# Nanobody substitutions against RidA

Target, the bacterial enamine deaminase RidA: MSISEVYSKKLNTPLGVFSQAIKVTDPKELLFVSGLTSRAPSGEVVGVGDVKVQTETILENMKSILEEAGGSLADIVKLTVFIRDMEQFDDIHEVRKRYFSAPLPASSMFEVSRLVDKELLIEIEAIAAIGQSGR

Starting nanobody, numbered sequentially along the chain: QVQLVESGGGLVQPGGSLRLSCAASRSISRVLAAGWYRQAPGKERESVASHFLKKLTEYADSVKGRFTISRDNAKNTVYLQMNSLKPEDTAVYYCTTQDYSSNLGSWGQGTQVTVSS

Predicted complex (target, then binder):
């Protein structure tokens, strides 16, 4: 398996924590991670009013799911990020930068009118490619 | 469609300073990211500095502590203050603004910075 960035010079270079595209060749397994929110195992919302804490909680929970599947955050090839308020972009970007390194996942970010619980500020789903060959 | 015009380049001695300006034809108050890239002869274009929606900034390791990016939304202008310039900073500097999620952005025509002793 190989994971590589695909880049076109006809587009601007991304300034955020993402790649223009990620190509996966010969993946052994694909993992589809459901949208995660900032919840403790009890179901309680962690970090009410704090998008940085919520983003951190989501990414730590995502790391745990990937570990159960035999992978890591480095195996994520696509993120989809749903947020309540685009004015919180800088805080979310700063957290994401701490959790990902090159090659960065492909990513989309959307402002949505609501999440399931009004105290949730962010939700993240992911696709990971897990393999052992070529590494 | 946003038009970007870079200015402020020129010839400077090592240790000198320049301030680059990037004037946008439309409001930049809702632009998620604005940045400066540079391309030296025979090299790939590389990120130099980024300014995000509010006050978050990021710099390439090679310029950190010497360069400062800022933006003035009232003037629709992005700046790059370059201090302690070195010959390896010689390049064409390009300004860009982009929507984070769409990869759609604008690209300036560039301004030449030459640092020579």
């Amino acid at each position: 398996m190989s994971i590589s960035e695909v880049y076109s010079k006809k587009l601007n270079t991304p300034l955020g924590v993402f790649s223009q595209a990620i190509k996966v060749t010969d993946p052994k397994e694909l993992l589809f991670v459901s949208g995660l929110t900032s919840r403790a195992p009890s179901g309680e919302v962690v970090g009410v009013g704090d998008v940085k804490v919520q983003t951190e909680t989501i990414l730590e929970n995502m790391k745990s799911i990937l570990e159960e599947a035999g992978g890591s955050l480095a195996d994520i090839v696509k993120l989809t990020v749903f947020i309540r308020d685009m004015e919180q972009f800088d805080d979310i970007h700063e957290v994401r930068k701490r959790y990902f390194s090159a090659p960065l996942p492909a990513s989309s970010m959307f402002e949505v009118s609501r999440l399931v619980d009004k105290e949730l500020l962010i939700e993240i789903e992911a696709i990971a490619a897990i393999g052992q060959s070529g590494r | 469609q946003v038009q970007l015009v870079e200015s402020g380049g020129g010839l400077v001695q090592p240790g000198g300073s320049l301030r680059l300006s990037c004037a946008a034809s439309r409001s930049i108050s809702r632009v998620l990211a604005a940045g400066w890239y540079r391309q030296a002869p025979g090299k790939e274009r590389e990120s130099v500095a980024s300014h995000f929606l509010k006050k978050l900034t990021e710099y390439a390791d090679s310029v950190k502590g010497r360069f400062t990016i800022s933006r003035d939304n009232a003037k629709n202008t992005v700046y790059l203050q370059m201090n302690s310039l070195k010959p390896e900073d010689t390049a064409v500097y390009y300004c860009t603004t982009q929507d984070y999620s769409s990869n759609l952005g604008s690209w300036g025509q560039g301004t030449q910075v030459t640092v020579s002793s």

All structures and binding outcomes here come from prediction, not from experiment.

## CDR2 and its neighbouring loops

Q: Nanobody Phe52 rests against target Leu15, Phe89 and His93, while Leu53 contacts target Glu87, Phe89 and Asp90. What do F52K and L53M do?

A: Predicted binding is sharply reduced, and no reliable complex emerges. A charged lysine probably suits this largely nonpolar patch poorly, though the methionine may contribute. The starting design remains the current lead.

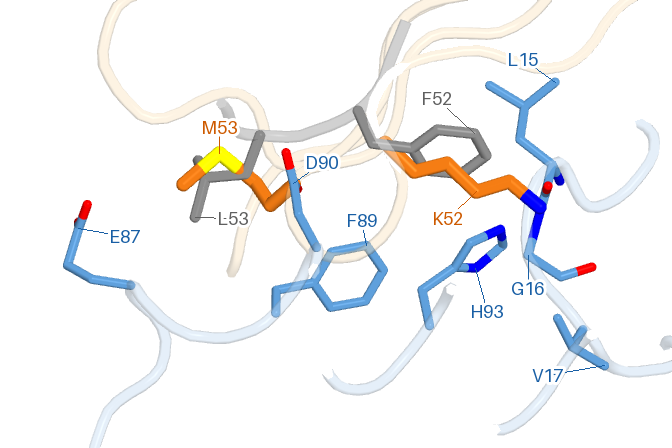
F52K and L53M near target Leu15, Phe89 and His93, with old side chains gray, new ones orange and target residues blue. Each close-up shows one of several predicted models, with close polar atoms joined by dashes; the text goes by what most predictions agree on, which may be fewer bonds.

Q: In CDR3, Ser101 has no stable partner and Ser106 grazes target Asn12. How do S101Q and S106Y fare?

A: Predicted binding is essentially unchanged, so the current lead stays. Neither new side chain engages the target steadily, although nanobody Gln98 gains a hydrogen bond to the backbone of target Gly16.

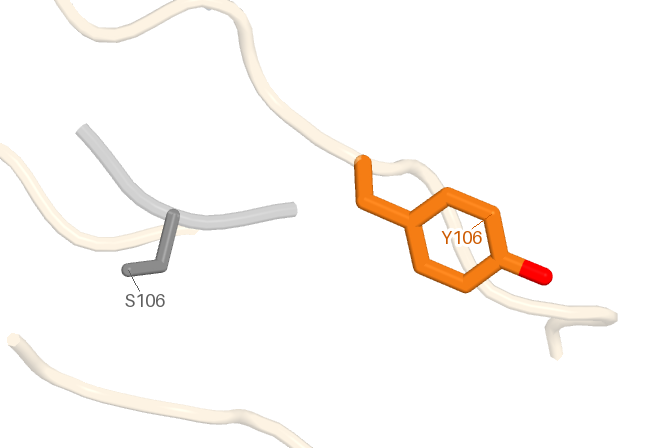
S106Y, with no target residue near enough to draw.

Q: Leu56 lies against target Asp90, His93 and Glu94, and Tyr100 brushes target Met109. What follows from L56F and Y100V?

A: The pair is computed to be strongly unfavorable and is dropped. With no dependable pose, the cause is uncertain, but a rigid ring may not fit where leucine does.

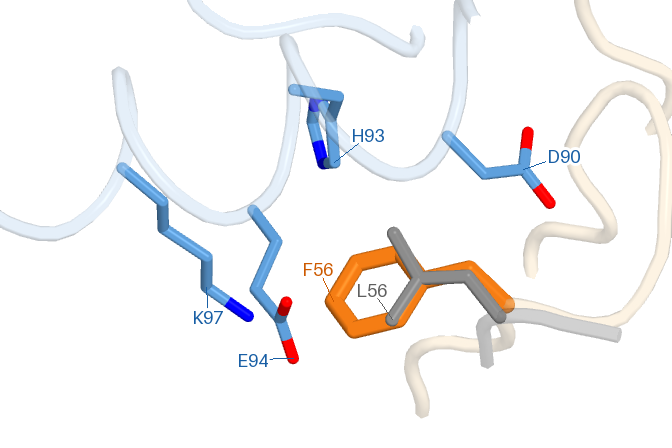
L56F beside target Asp90, His93, Glu94 and Lys97.

Q: Lys55 hydrogen-bonds to target Asp90 through its backbone, and Thr96 hydrogen-bonds to target Asn12. What about K55Y and T96V?

A: Predicted binding is improved, and this candidate becomes the current lead. Tyr55 keeps the backbone bond, leans on target Asp90 and Asp91, and hydrogen-bonds to Asp91. Val96 trades its predecessor's polar contact for packing against target Leu15. Either could help by covering more surface.

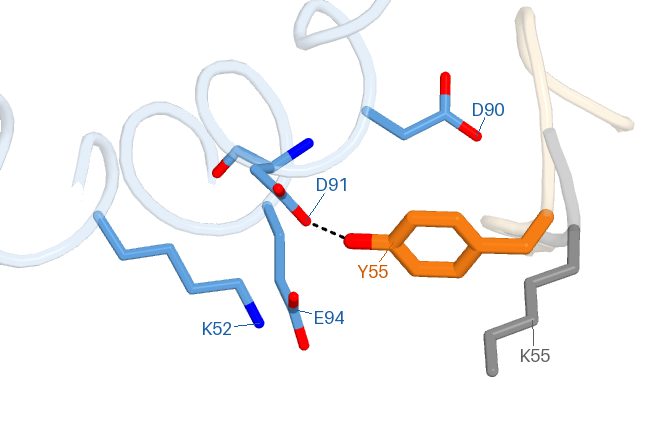
K55Y among target Lys52, Asp90, Asp91 and Glu94.

Q: Leu32 contacts target Phe89, and Lys54 forms a salt bridge with target Glu87 and a backbone bond to Asp90. How do L32V and K54D compare?

A: They underperform badly in silico, give no trustworthy pose and are discarded. Aspartate plausibly turns attraction into repulsion beside these acids, and the shorter valine may also lose packing.

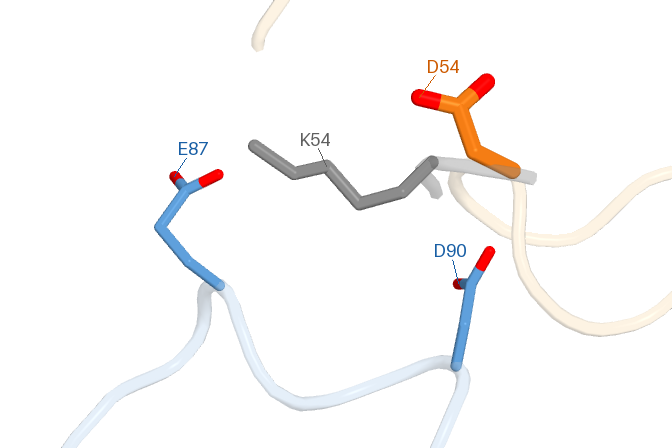
K54D next to target Glu87 and Asp90.

## CDR3 and CDR2 side chains

Q: Ser50 skims target Leu15. In the current lead, Tyr100 nestles against target Val17, Phe18 and Ser107 to Met109, hydrogen-bonding to Arg96 and Ser107. What happens with S50L and Y100R?

A: The pair is predicted to be tolerated but is not adopted. Leu50 packs against target Leu15, while Arg100 contacts target Met86 and pairs with Glu87. These gains may offset the loss of the tyrosine's network.

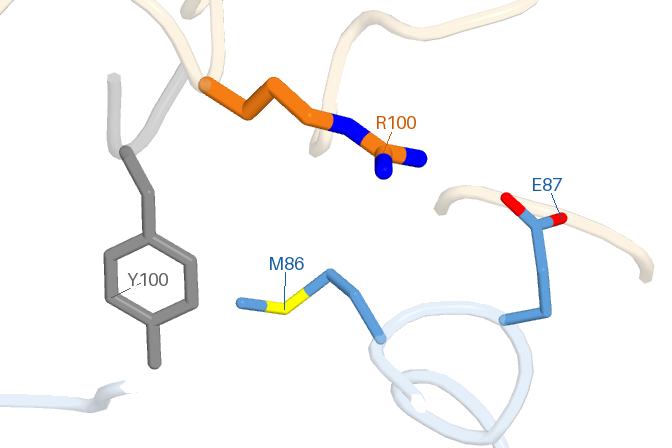
Y100R with target Met86 and Glu87.

Q: Val96 contacts target Leu15, and Asn103 lightly touches target Leu11 and Asn12. What is the effect of V96S and N103G?

A: Predicted binding is about the same, and the current lead stands. Ser96 hydrogen-bonds to target Asn12, as threonine did, and Gly103 stays marginal. Position 96 apparently accepts either a polar or a nonpolar partner.

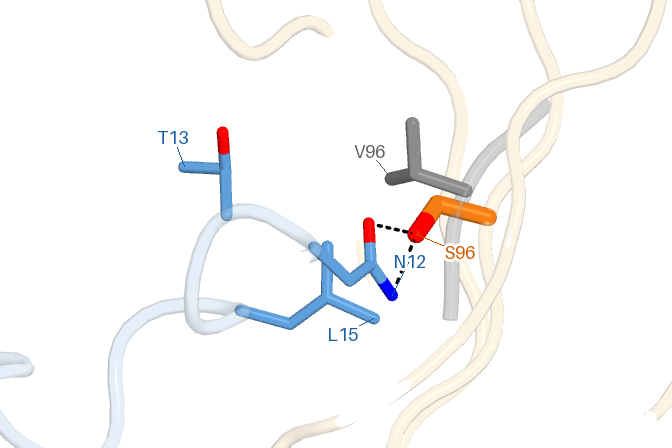
V96S near target Asn12, Thr13 and Leu15.

Q: Tyr55 engages target Asp90 and Asp91, and Leu56 touches target Asp90, His93 and Glu94. How do Y55T and L56M perform?

A: Predicted binding is reduced, so neither is kept. Thr55 retains only the backbone bond to target Asp90, while Met56 holds leucine's contacts and reaches target Lys97. The lost Asp91 contacts or methionine's greater flexibility could be responsible, but the pair cannot be separated.

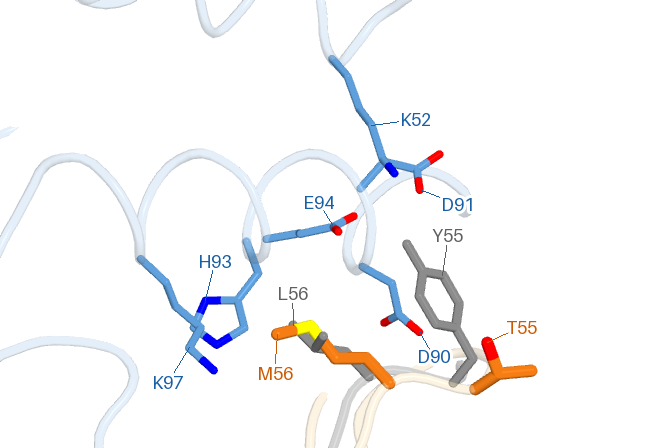
Y55T and L56M beside target Asp90, Asp91, His93, Glu94 and Lys97.

Q: Phe52 now sits against target Val17, Phe89 and His93, and Asp99 grazes target Asn12 and Phe18. What comes of F52G and D99N?

A: The candidate is computed to be unfavorable and is set aside. Gly52 only brushes target Asp90, and Asn99 has no steady partner. Removing the ring probably leaves a gap that new contacts elsewhere fail to make up for.

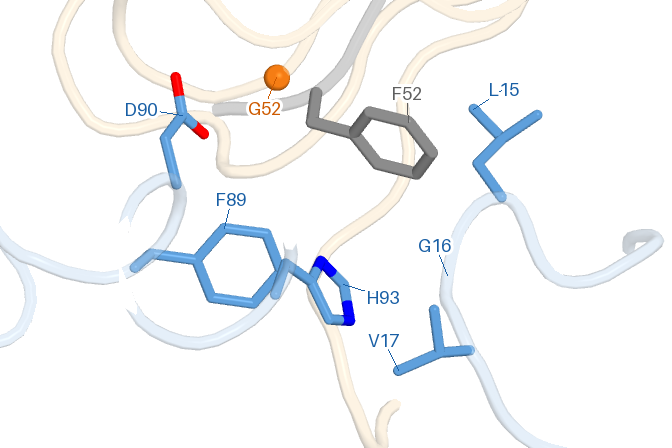
F52G facing target Val17, Phe89, Asp90 and His93.

Q: Asp99 and Gly105 both sit loosely by target Asn12, with Gly105 also near target Leu11. What do D99R and G105A bring?

A: They are predicted to be severely damaging, leave no credible pose and are rejected. Such faint original contacts do not explain this. Charge reversal or the loss of glycine's backbone freedom might disturb CDR3.

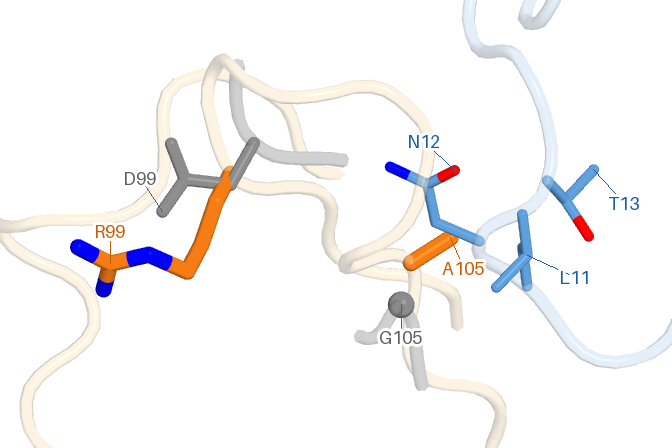
D99R and G105A near target Leu11, Asn12 and Thr13.

## The face around target Phe89 and Asp90

Q: Leu53 contacts target Phe89 and bonds through its backbone to Asp90, while Asp99 is peripheral. How do L53F and D99S fare?

A: This candidate underperforms in silico and is not retained. Phe53 keeps those contacts and adds target Glu87, Ser99 makes no stable contact, and nanobody Tyr55 loses its bond to the backbone of target Asp91. The ring may nudge CDR2 out of position.

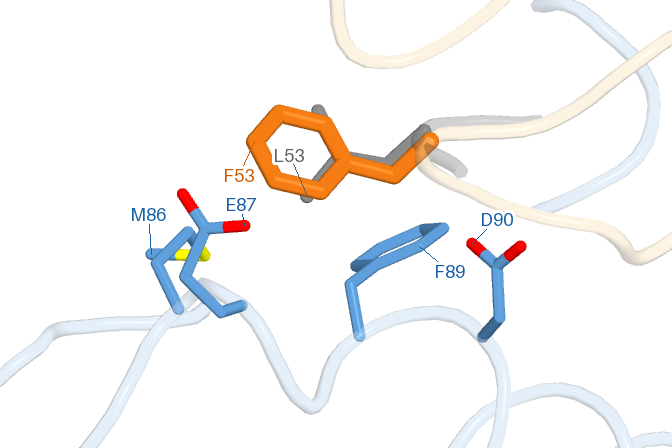
L53F with target Met86, Glu87, Phe89 and Asp90.

Q: Leu32 rests on target Phe89, and Lys54 pairs with target Glu87. What changes with L32Y and K54R?

A: Predicted binding is effectively unchanged, leaving the current lead in place. Tyr32 touches target Val17 as well as Phe89. Arg54 keeps the backbone bond to target Asp90 and moves the salt bridge to Asp91, suggesting that positive charge matters more than which acid receives it.

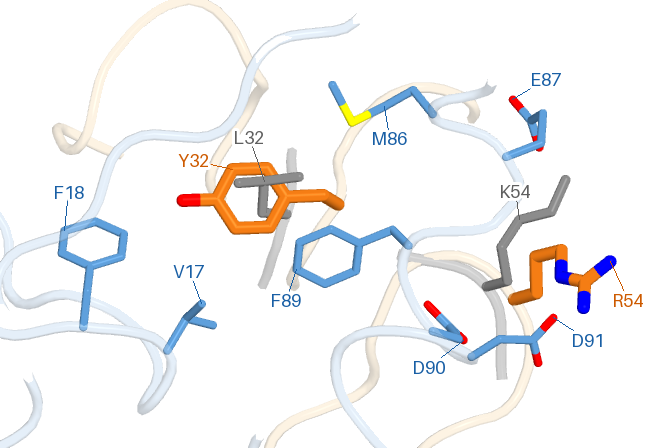
L32Y and K54R near target Val17, Glu87, Phe89, Asp90 and Asp91.

Q: Gly35 just reaches target Leu15, and Leu53 lies against target Phe89. What if G35F accompanies L53F?

A: Predicted binding is greatly reduced, with no reliable pose, and the pair is abandoned. L53F with D99S did less harm, so a bulky ring crowding the glycine's space is the likely extra burden.

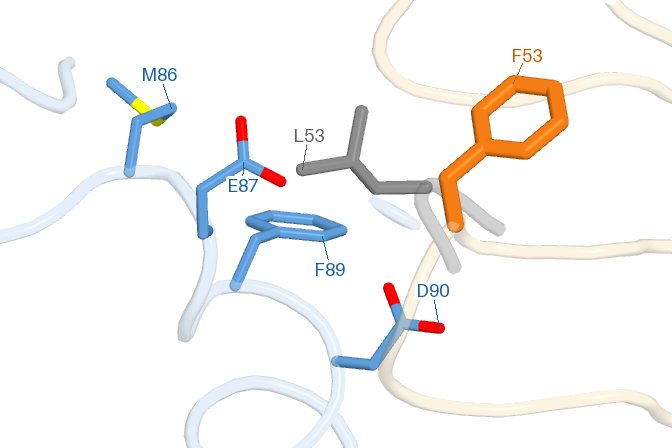
L53F beside target Met86, Glu87, Phe89 and Asp90.

Q: Phe52 covers target Val17, Phe89 and His93, and Tyr100 reaches target Phe18 and the Ser107 to Met109 strand. What results from F52N and Y100E?

A: The combination is computed to be highly unfavorable and is dropped. No dependable complex forms in the model, plausibly because both aromatic surfaces give way to smaller polar groups at once.

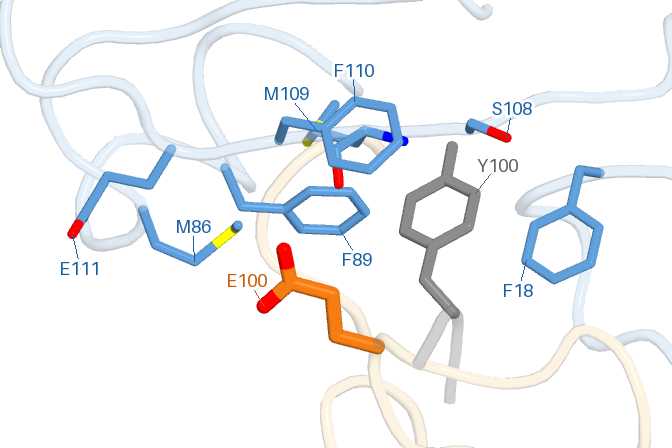
Y100E near target Phe18, Phe89, Ser108, Met109 and Glu111.

Q: With Phe52 against target Phe89 and His93, and Tyr55 bonded to target Asp91, how do F52L and Y55W perform?

A: They are predicted to be very damaging, yield no convincing pose and are not kept. Nonpolar character alone may be insufficient at position 52, or tryptophan may be too large at 55.

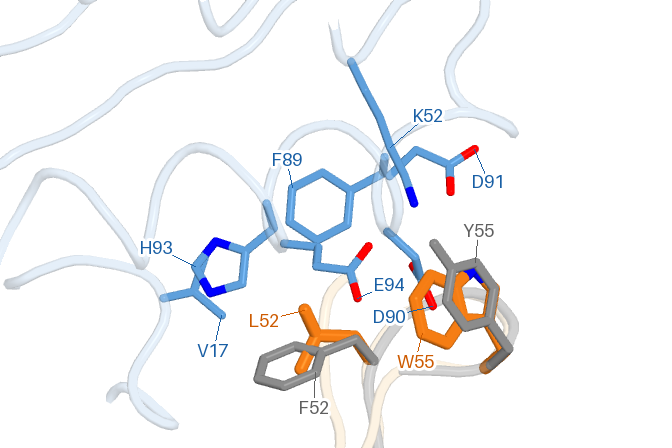
F52L and Y55W among target Val17, Phe89, Asp90, Asp91 and His93.

Q: Ala34 grazes target Leu15, while Tyr55 contacts target Asp90 and Asp91. What do A34V and Y55G do?

A: The pair is predicted to be tolerated, and the current lead holds. Val34 remains marginal, and Gly55 keeps only the backbone bond to target Asp90. Nanobody Leu32, Phe52 and Glu58 regain contacts with target Met86, Leu15 and His93, respectively, perhaps compensating. Losing the tyrosine therefore need not be costly by itself.

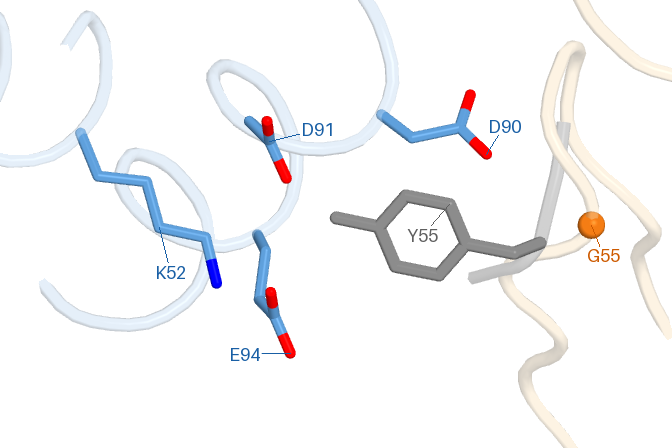
Y55G near target Lys52, Asp90, Asp91 and Glu94.

## The target's N-terminal loop

Q: Asp99 lightly touches target Asn12 and Phe18, and Ser102 brushes target Asn12. How do D99Y and S102A compare?

A: The pair is predicted to be advantageous and becomes the current lead. Tyr99 only grazes target Phe18, but Ala102 packs against target Gln20 and nanobody Trp107 gains packing with target Asn12. CDR3 may settle more snugly, though neither substitution can be credited alone.

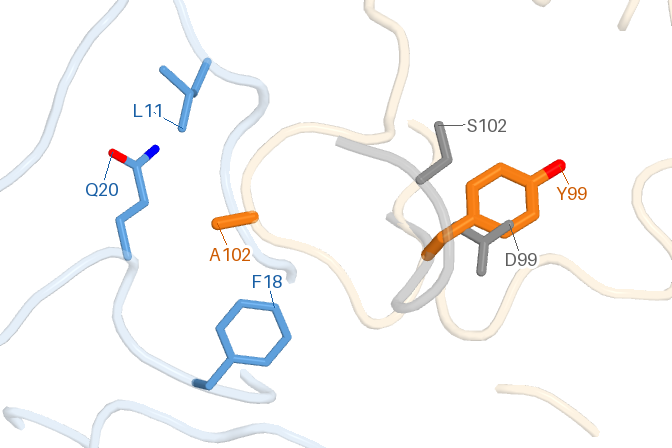
D99Y and S102A near target Leu11, Phe18 and Gln20.

Q: Ala33 contacts target Leu15, and Leu104 skims target Asn12. What follows from A33I and L104S?

A: This candidate outperforms the current lead in silico and replaces it. Ile33 packs against target Val17, a contact nanobody Phe52 gives up, while Ser104 has no steady partner. Isoleucine may fill this nonpolar space better, and shedding a little-used leucine could also help.

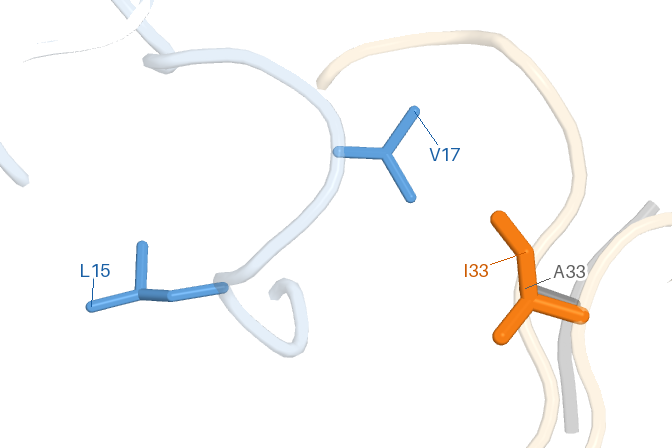
A33I with target Leu15 and Val17.

## What RidA wants from a binder

The best design overall carries A33I, K55Y, T96V, D99Y, S102A and L104S: QVQLVESGGGLVQPGGSLRLSCAASRSISRVLIAGWYRQAPGKERESVASHFLKYLTEYADSVKGRFTISRDNAKNTVYLQMNSLKPEDTAVYYCVTQYYSANSGSWGQGTQVTVSS

Its predicted binding is greatly improved over the start, although confidence in the modelled interface is only moderate.

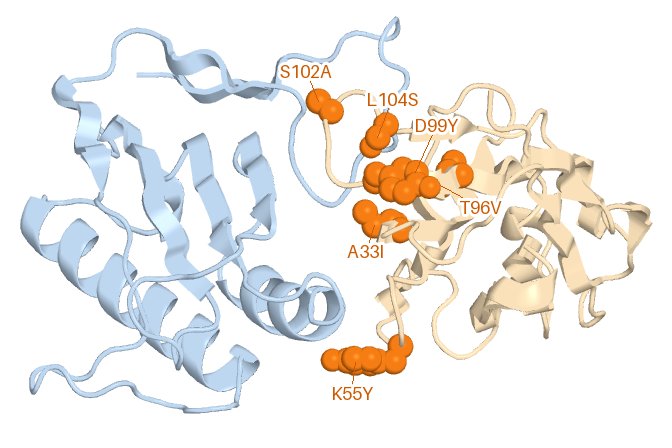
The whole final complex, with the target pale blue, the nanobody pale orange and side chains that differ from the start as orange spheres.

The predictions favor a CDR2 whose backbone, from positions 53 to 56, hydrogen-bonds to target Asp90. Around it they favor phenylalanine at 52 against target Phe89 and His93, leucines at 53 and 56, and lysine or arginine at 54 facing the target's acids. Nanobody Glu58 supplies a salt bridge to target Lys97. Tyrosine at 55 adds contacts with target Asp91, though glycine can be tolerated.

Toward the target's N-terminal loop, the favored design places nonpolar side chains: Ile33 on target Val17, Val96 on Pro14 and Ala102 on Gln20, with nanobody Trp107 against target Asn12 and Pro14. Nanobody Leu32 covers target Met86 and Phe89, where tyrosine is also tolerated. Tyr100 bridges target Phe18 and the Ser107 to Met109 strand, although arginine can find other partners.

The predictions argue against replacing Phe52, putting an acid at 54, adding rings at 35, 53 or 56, and combining Arg99 with Ala105. Because every candidate changes a pair of positions, these single-position preferences remain inferences.